Designing a nanobody against YeaZ

The target was YeaZ from Tepidiphilus, a protein involved in the threonylcarbamoyl adenosine modification of tRNA.

Target sequence: MDLLAIETSGEIASVALQRGDTVWERRLQGYARHAEHVLPAVQAVLEEAGLAVGQLSAIAFGAGPGAFTGLRLACAVAQGLAMPWSLPLVPVGSLEALAAQAGEGTVLALADARMGQCYHAWFRCCGGRIEALAAAGVDAPEALFPPAGVGPWHVIGQGMEPLWPRLPEAIRAGAVEIVLDATVQSRDLLPLARRMLAEGRALPPWEVAPYYVRDKVALTAEEQAALRQRRVQAS

Starting nanobody: QVQLQESGGGLVQAGGSLRLSCAASGNVSSIYIMGWYRQAPGKEREFVAGIAPDDIDYADSVKGRFTISRDNAKNTVYLQMNSLKPEDTAVYYCAAIGVSGFDDYWGQGTQVTVSS

All structures and outcomes came from computation, not experiment. Numbering is sequential along each chain, not by an antibody scheme, and residues belong to the binder unless marked as the target's.

In the starting design, CDR1 lay against target P65, G66, F68 and Y119, while D57 of CDR2 formed a salt bridge with target R72. V99 of CDR3 covered target A136 to V138, and framework residues Y37 and W106 met target Y211. Each round made swaps in the template, the best design so far.

Round 1. S29D+Y32I+V99G altered S29, whose backbone hydrogen-bonded to target V138, and two side chains resting on target P65 and Y119. The model estimated that these swaps greatly diminished binding. No reliable pose emerged, but shrinking two packing residues probably left a gap.

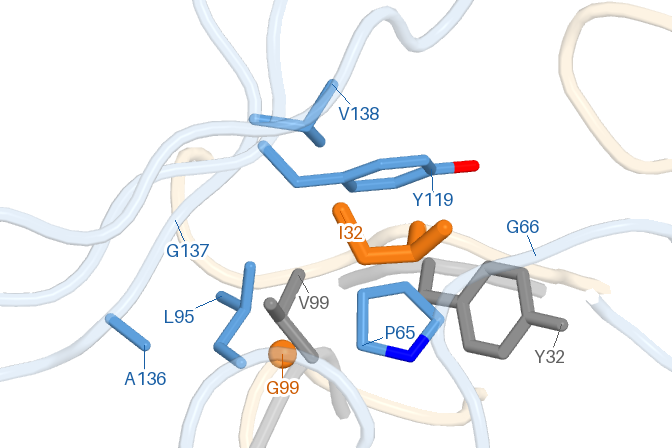
Y32I+V99G overlaid on the template's pose near target P65 and Y119, with old side chains gray, new ones orange and target residues blue. Each close-up shows one of several predicted models, with close polar atoms joined by dashes; the text counts only contacts that most of the models share.

Round 2. I33W+D54N+D55L replaced I33 and D55, both against target F68, and D54, against target R114. Afterward, the complex showed severely impaired predicted binding. The binder could not be placed confidently, perhaps because of tryptophan's bulk or the loss of two CDR2 carboxylates.

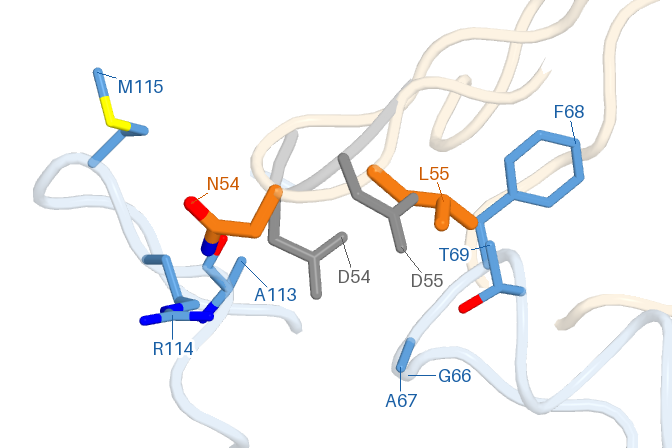
D54N+D55L overlaid on the template's pose near target F68, T69 and R114.

Round 3. Y32N was examined alone, removing a CDR1 ring that touched target P65, G66, L71 and Y119. Modelled binding was diminished. Asparagine hydrogen-bonded to target Y119, which apparently did not repay the lost packing and the lost bond to the target G66 backbone in this template.

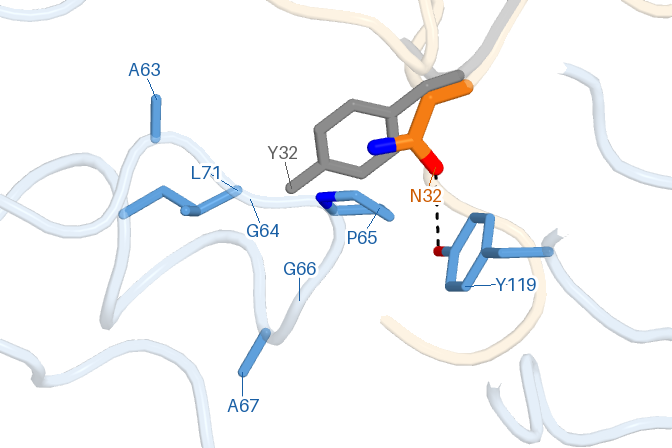
Y32N beside target P65, G66, L71 and Y119.

Round 4. S29R+P53E+S100N changed the backbone partner of target V138 and two residues that only grazed the target, P53 near target A113 and S100 near target A136. The variant was predicted to be a better binder and became the template. R29 kept the backbone bond and added a salt bridge to target D139, while E53 and N100 remained marginal. Charge pairing plausibly helped, although no swap was isolated and framework E44 also gained a bridge to target R214.

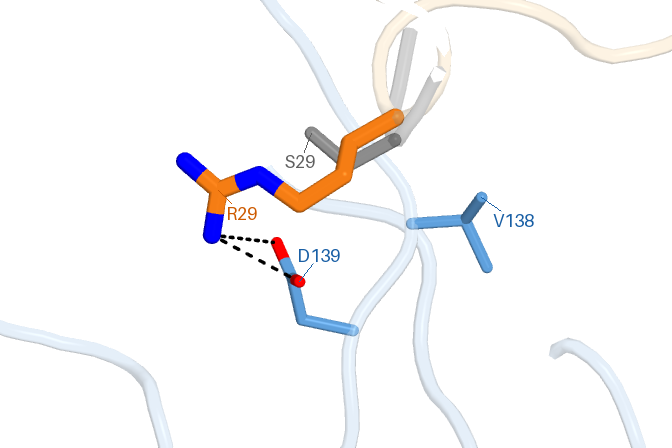
S29R beside target V138 and D139.

Round 5. F102Y added a hydroxyl to a CDR3 ring that by now leaned on target M196. Incorporating it was expected to boost affinity, and it was carried forward. Y102 hydrogen-bonded to target E96 and the target G93 backbone, and its packing extended to target V92. The hydroxyl likely satisfied polar groups that phenylalanine could not.

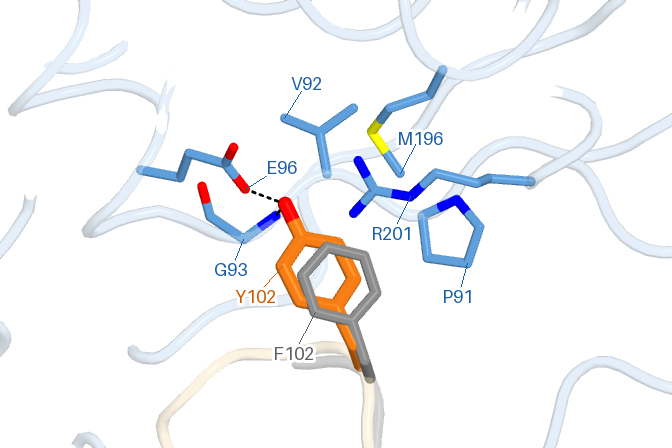
F102Y among target V92, G93, E96 and M196.

Round 6. R29D+I33E+Y102F altered the residues bridging to target D139, touching target F68 and bonding to target E96, respectively. The model estimated a steep loss of binding. It gave no trustworthy pose, but like charges meeting, a carboxylate against a hydrophobic ring and the missing hydroxyl were all plausible causes.

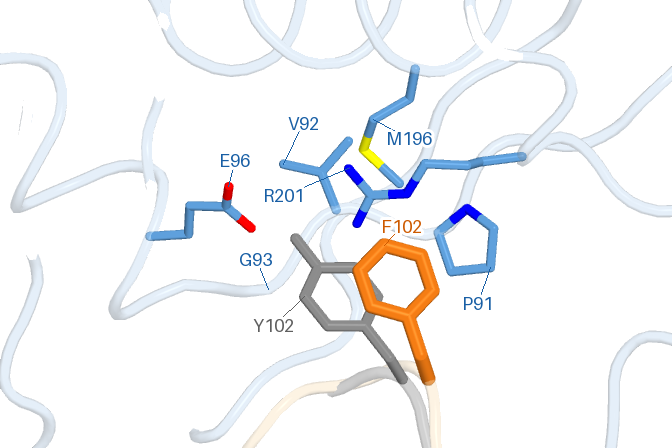
Y102F overlaid on the template's pose near target G93, E96 and M196.

Round 7. V99T+G101T changed two CDR3 residues: V99 sat on target Y119 and A136 to V138, and G101 skimmed target A63, G64 and G93. Following these swaps, computed binding was greatly impaired. T99 lost contact with target V138, and T101 pressed on the residues glycine had skimmed. A polar group at 99 or crowding at 101 may have been responsible.

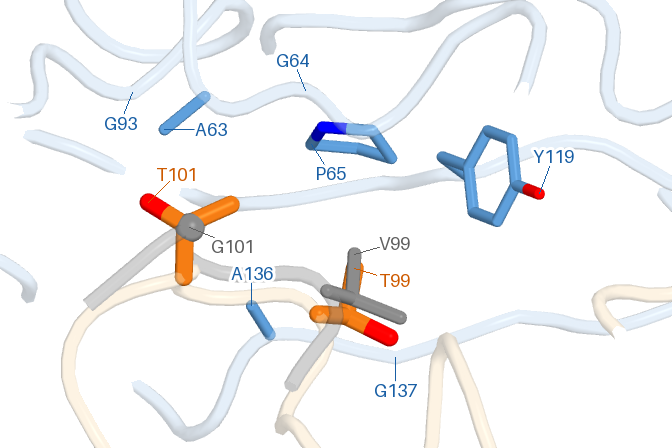
V99T+G101T near target A63, G64, G93 and Y119.

Round 8. V99M+Y102I was examined next, replacing the same valine and the tyrosine bonded to target G93 and E96. Predicted binding was sharply diminished. M99 retained valine's partners and added target P65, whereas I102 reached only target P91. Losing tyrosine's bonds seemed the likelier cause, though the swaps were not separated.

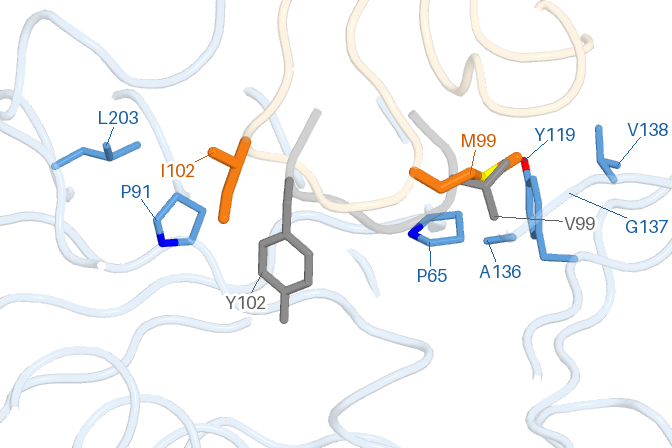
V99M+Y102I near target P65, P91, Y119 and V138.

Round 9. N27R+S30N+I31A changed CDR1 residues that only brushed target A135 to V138. The variant was modelled as a far worse binder than the template. It had no dependable pose, and such sparse contacts did not explain the loss. These residues may have supported the loop's shape.

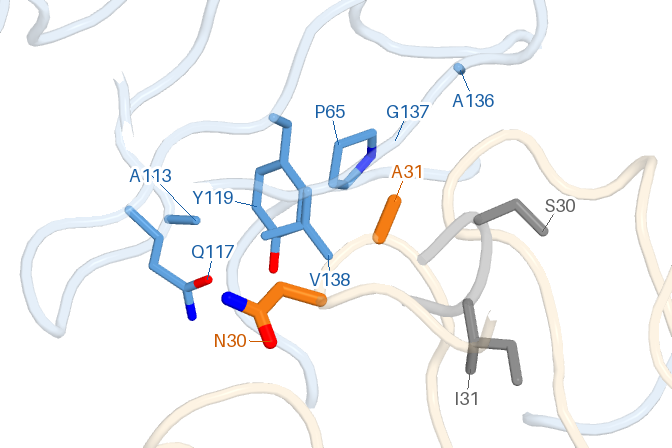
S30N+I31A overlaid on the template's pose near target A136, G137 and V138.

Round 10. Y32N+I56T replaced Y32, which touched target P65, L71 and Y119 and bonded to target G66, and I56 of CDR2, which had no stable contact. Incorporating the pair was predicted to boost affinity, and the variant became the template. N32 hydrogen-bonded to target Y119 and, unlike in round 3, to the target G66 backbone. E53 settled against target G66 and A67, while T56 grazed target F68 and T69. The reversal from round 3 suggested that asparagine depended on its surroundings, whether T56 or earlier swaps such as P53E.

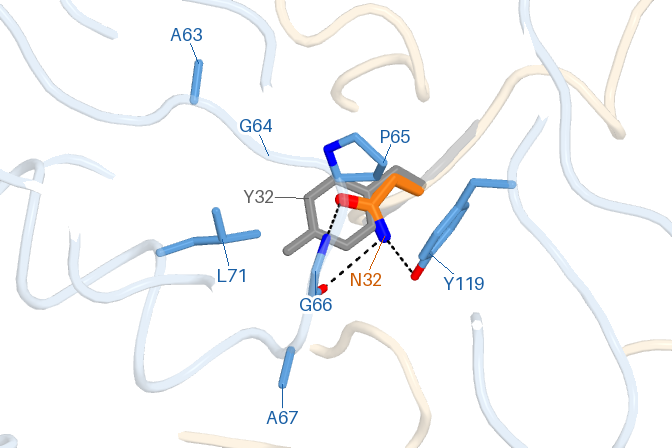
Y32N among target P65, G66, A67 and Y119.

Round 11. D55S shortened a CDR2 residue that hydrogen-bonded to the backbone of target F68 and T69 and to the latter's side chain. The model estimated that it greatly diminished binding. The binder shifted, leaving S55 by target D139 and A140 and breaking contacts elsewhere. Aspartate suits the free backbone NH groups at the start of a helix, so it had probably anchored the pose.

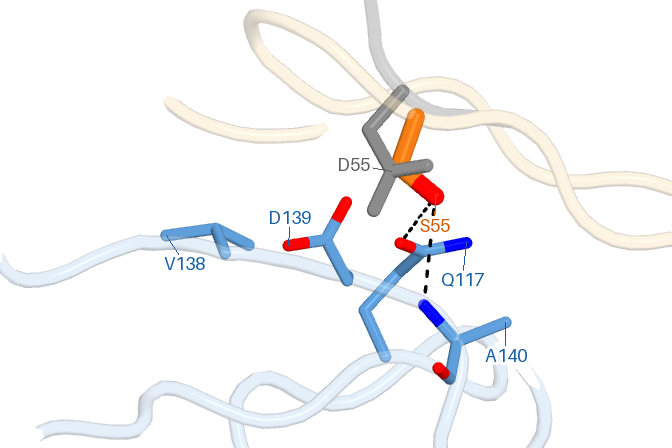
D55S near target D139 and A140, with the template overlaid on the variant's pose.

Round 12. N32Y+E53A+A96M replaced N32, bonded to target G66 and Y119; E53, bridged to target R114; and A96 of CDR3, lightly touching target P210 and Y211. The resulting complex showed impaired predicted binding. Y32 packed without hydrogen bonds, A53 scarcely reached the target, and M96 made no lasting contact. The lost polar network probably outweighed a new bridge from D54 to target R114.

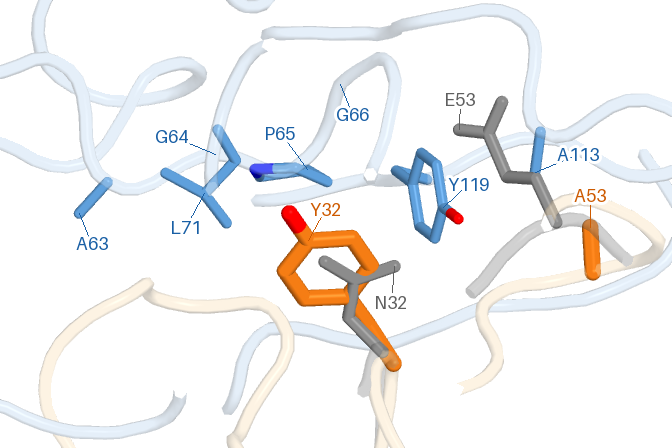
N32Y+E53A near target P65, G66, A113 and Y119.

Round 13. E53P+Y102F restored two starting residues, replacing E53, bonded to target R114 and Y119, and Y102, bonded to target G93 and E96. Computed binding was strongly diminished. P53 made only glancing contact, F102 lay on target P91 and M196 without hydrogen bonds, and N32 lost its bond to target G66. Either swap, or both, could have caused the drop.

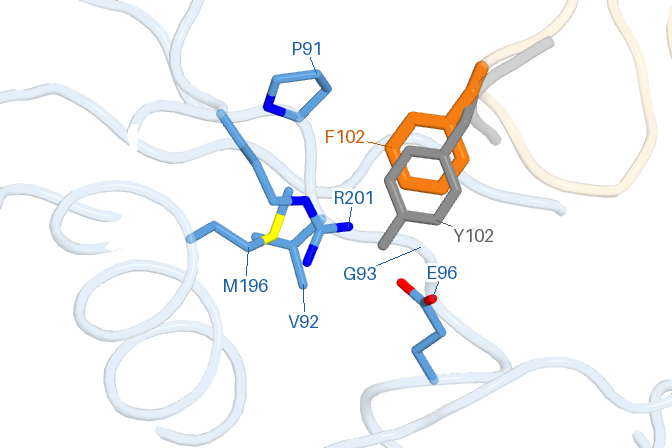
Y102F among target P91, G93, E96 and M196.

Round 14. I33F+D55Y enlarged I33, nestled among target F68, L71 and Y211, and D55, bonded to target F68 and T69. Incorporating both was expected to reduce affinity greatly. No convincing pose was found; the rings were perhaps too bulky, and the aspartate's bonds were presumably lost.

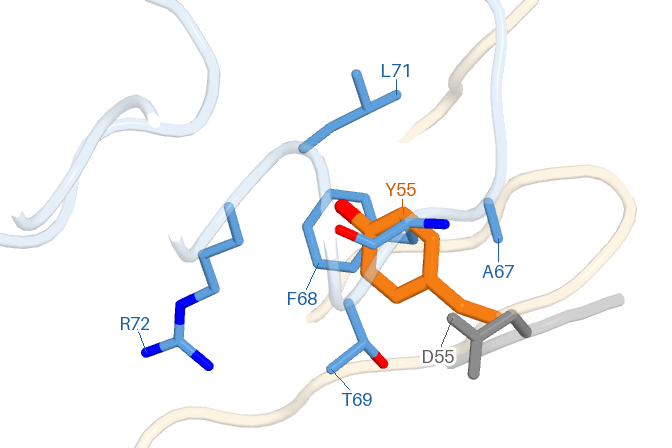
D55Y overlaid on the template's pose near target A67, F68 and T69.

The best design came from round 10. It carried S29R+Y32N+P53E+I56T+S100N+F102Y and was predicted to bind far better than the start, with a confidently modelled interface.

Final nanobody: QVQLQESGGGLVQAGGSLRLSCAASGNVRSINIMGWYRQAPGKEREFVAGIAEDDTDYADSVKGRFTISRDNAKNTVYLQMNSLKPEDTAVYYCAAIGVNGYDDYWGQGTQVTVSS

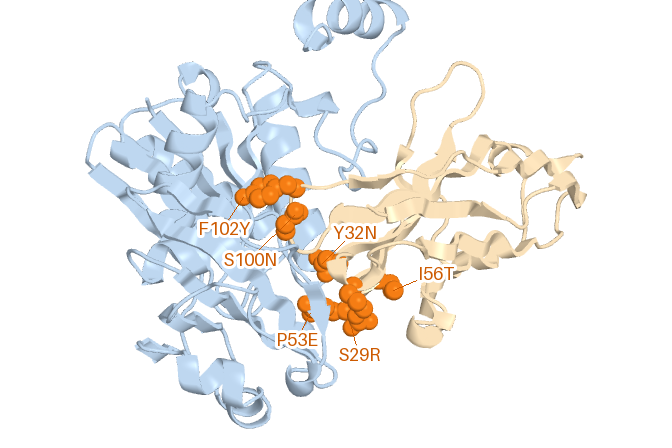
The final complex, with the target pale blue, the binder pale orange and side chains that differ from the start as orange spheres.

The predictions favored hydrophobic packing combined with well-placed polar anchors. Single swaps gave the clearest evidence: aspartate at 55 for the helix beginning at target F68, and tyrosine at 102 for target G93 and E96. Grouped swaps supported arginine at 29 opposite target D139, glutamate at 53 opposite target R114, and branched hydrophobic residues at 33 and 99. Asparagine at 32 was favored only in the later setting. Y37, F47 and I97 around target Y211, and D57 at target R72, also carried the interface but were never varied. The predictions disfavored removing the anchors and, less certainly, placing acids at 29 or 33, aromatic rings at 33 or threonine at 101, or changing V99 or the lightly touching CDR1 residues 27, 30 and 31.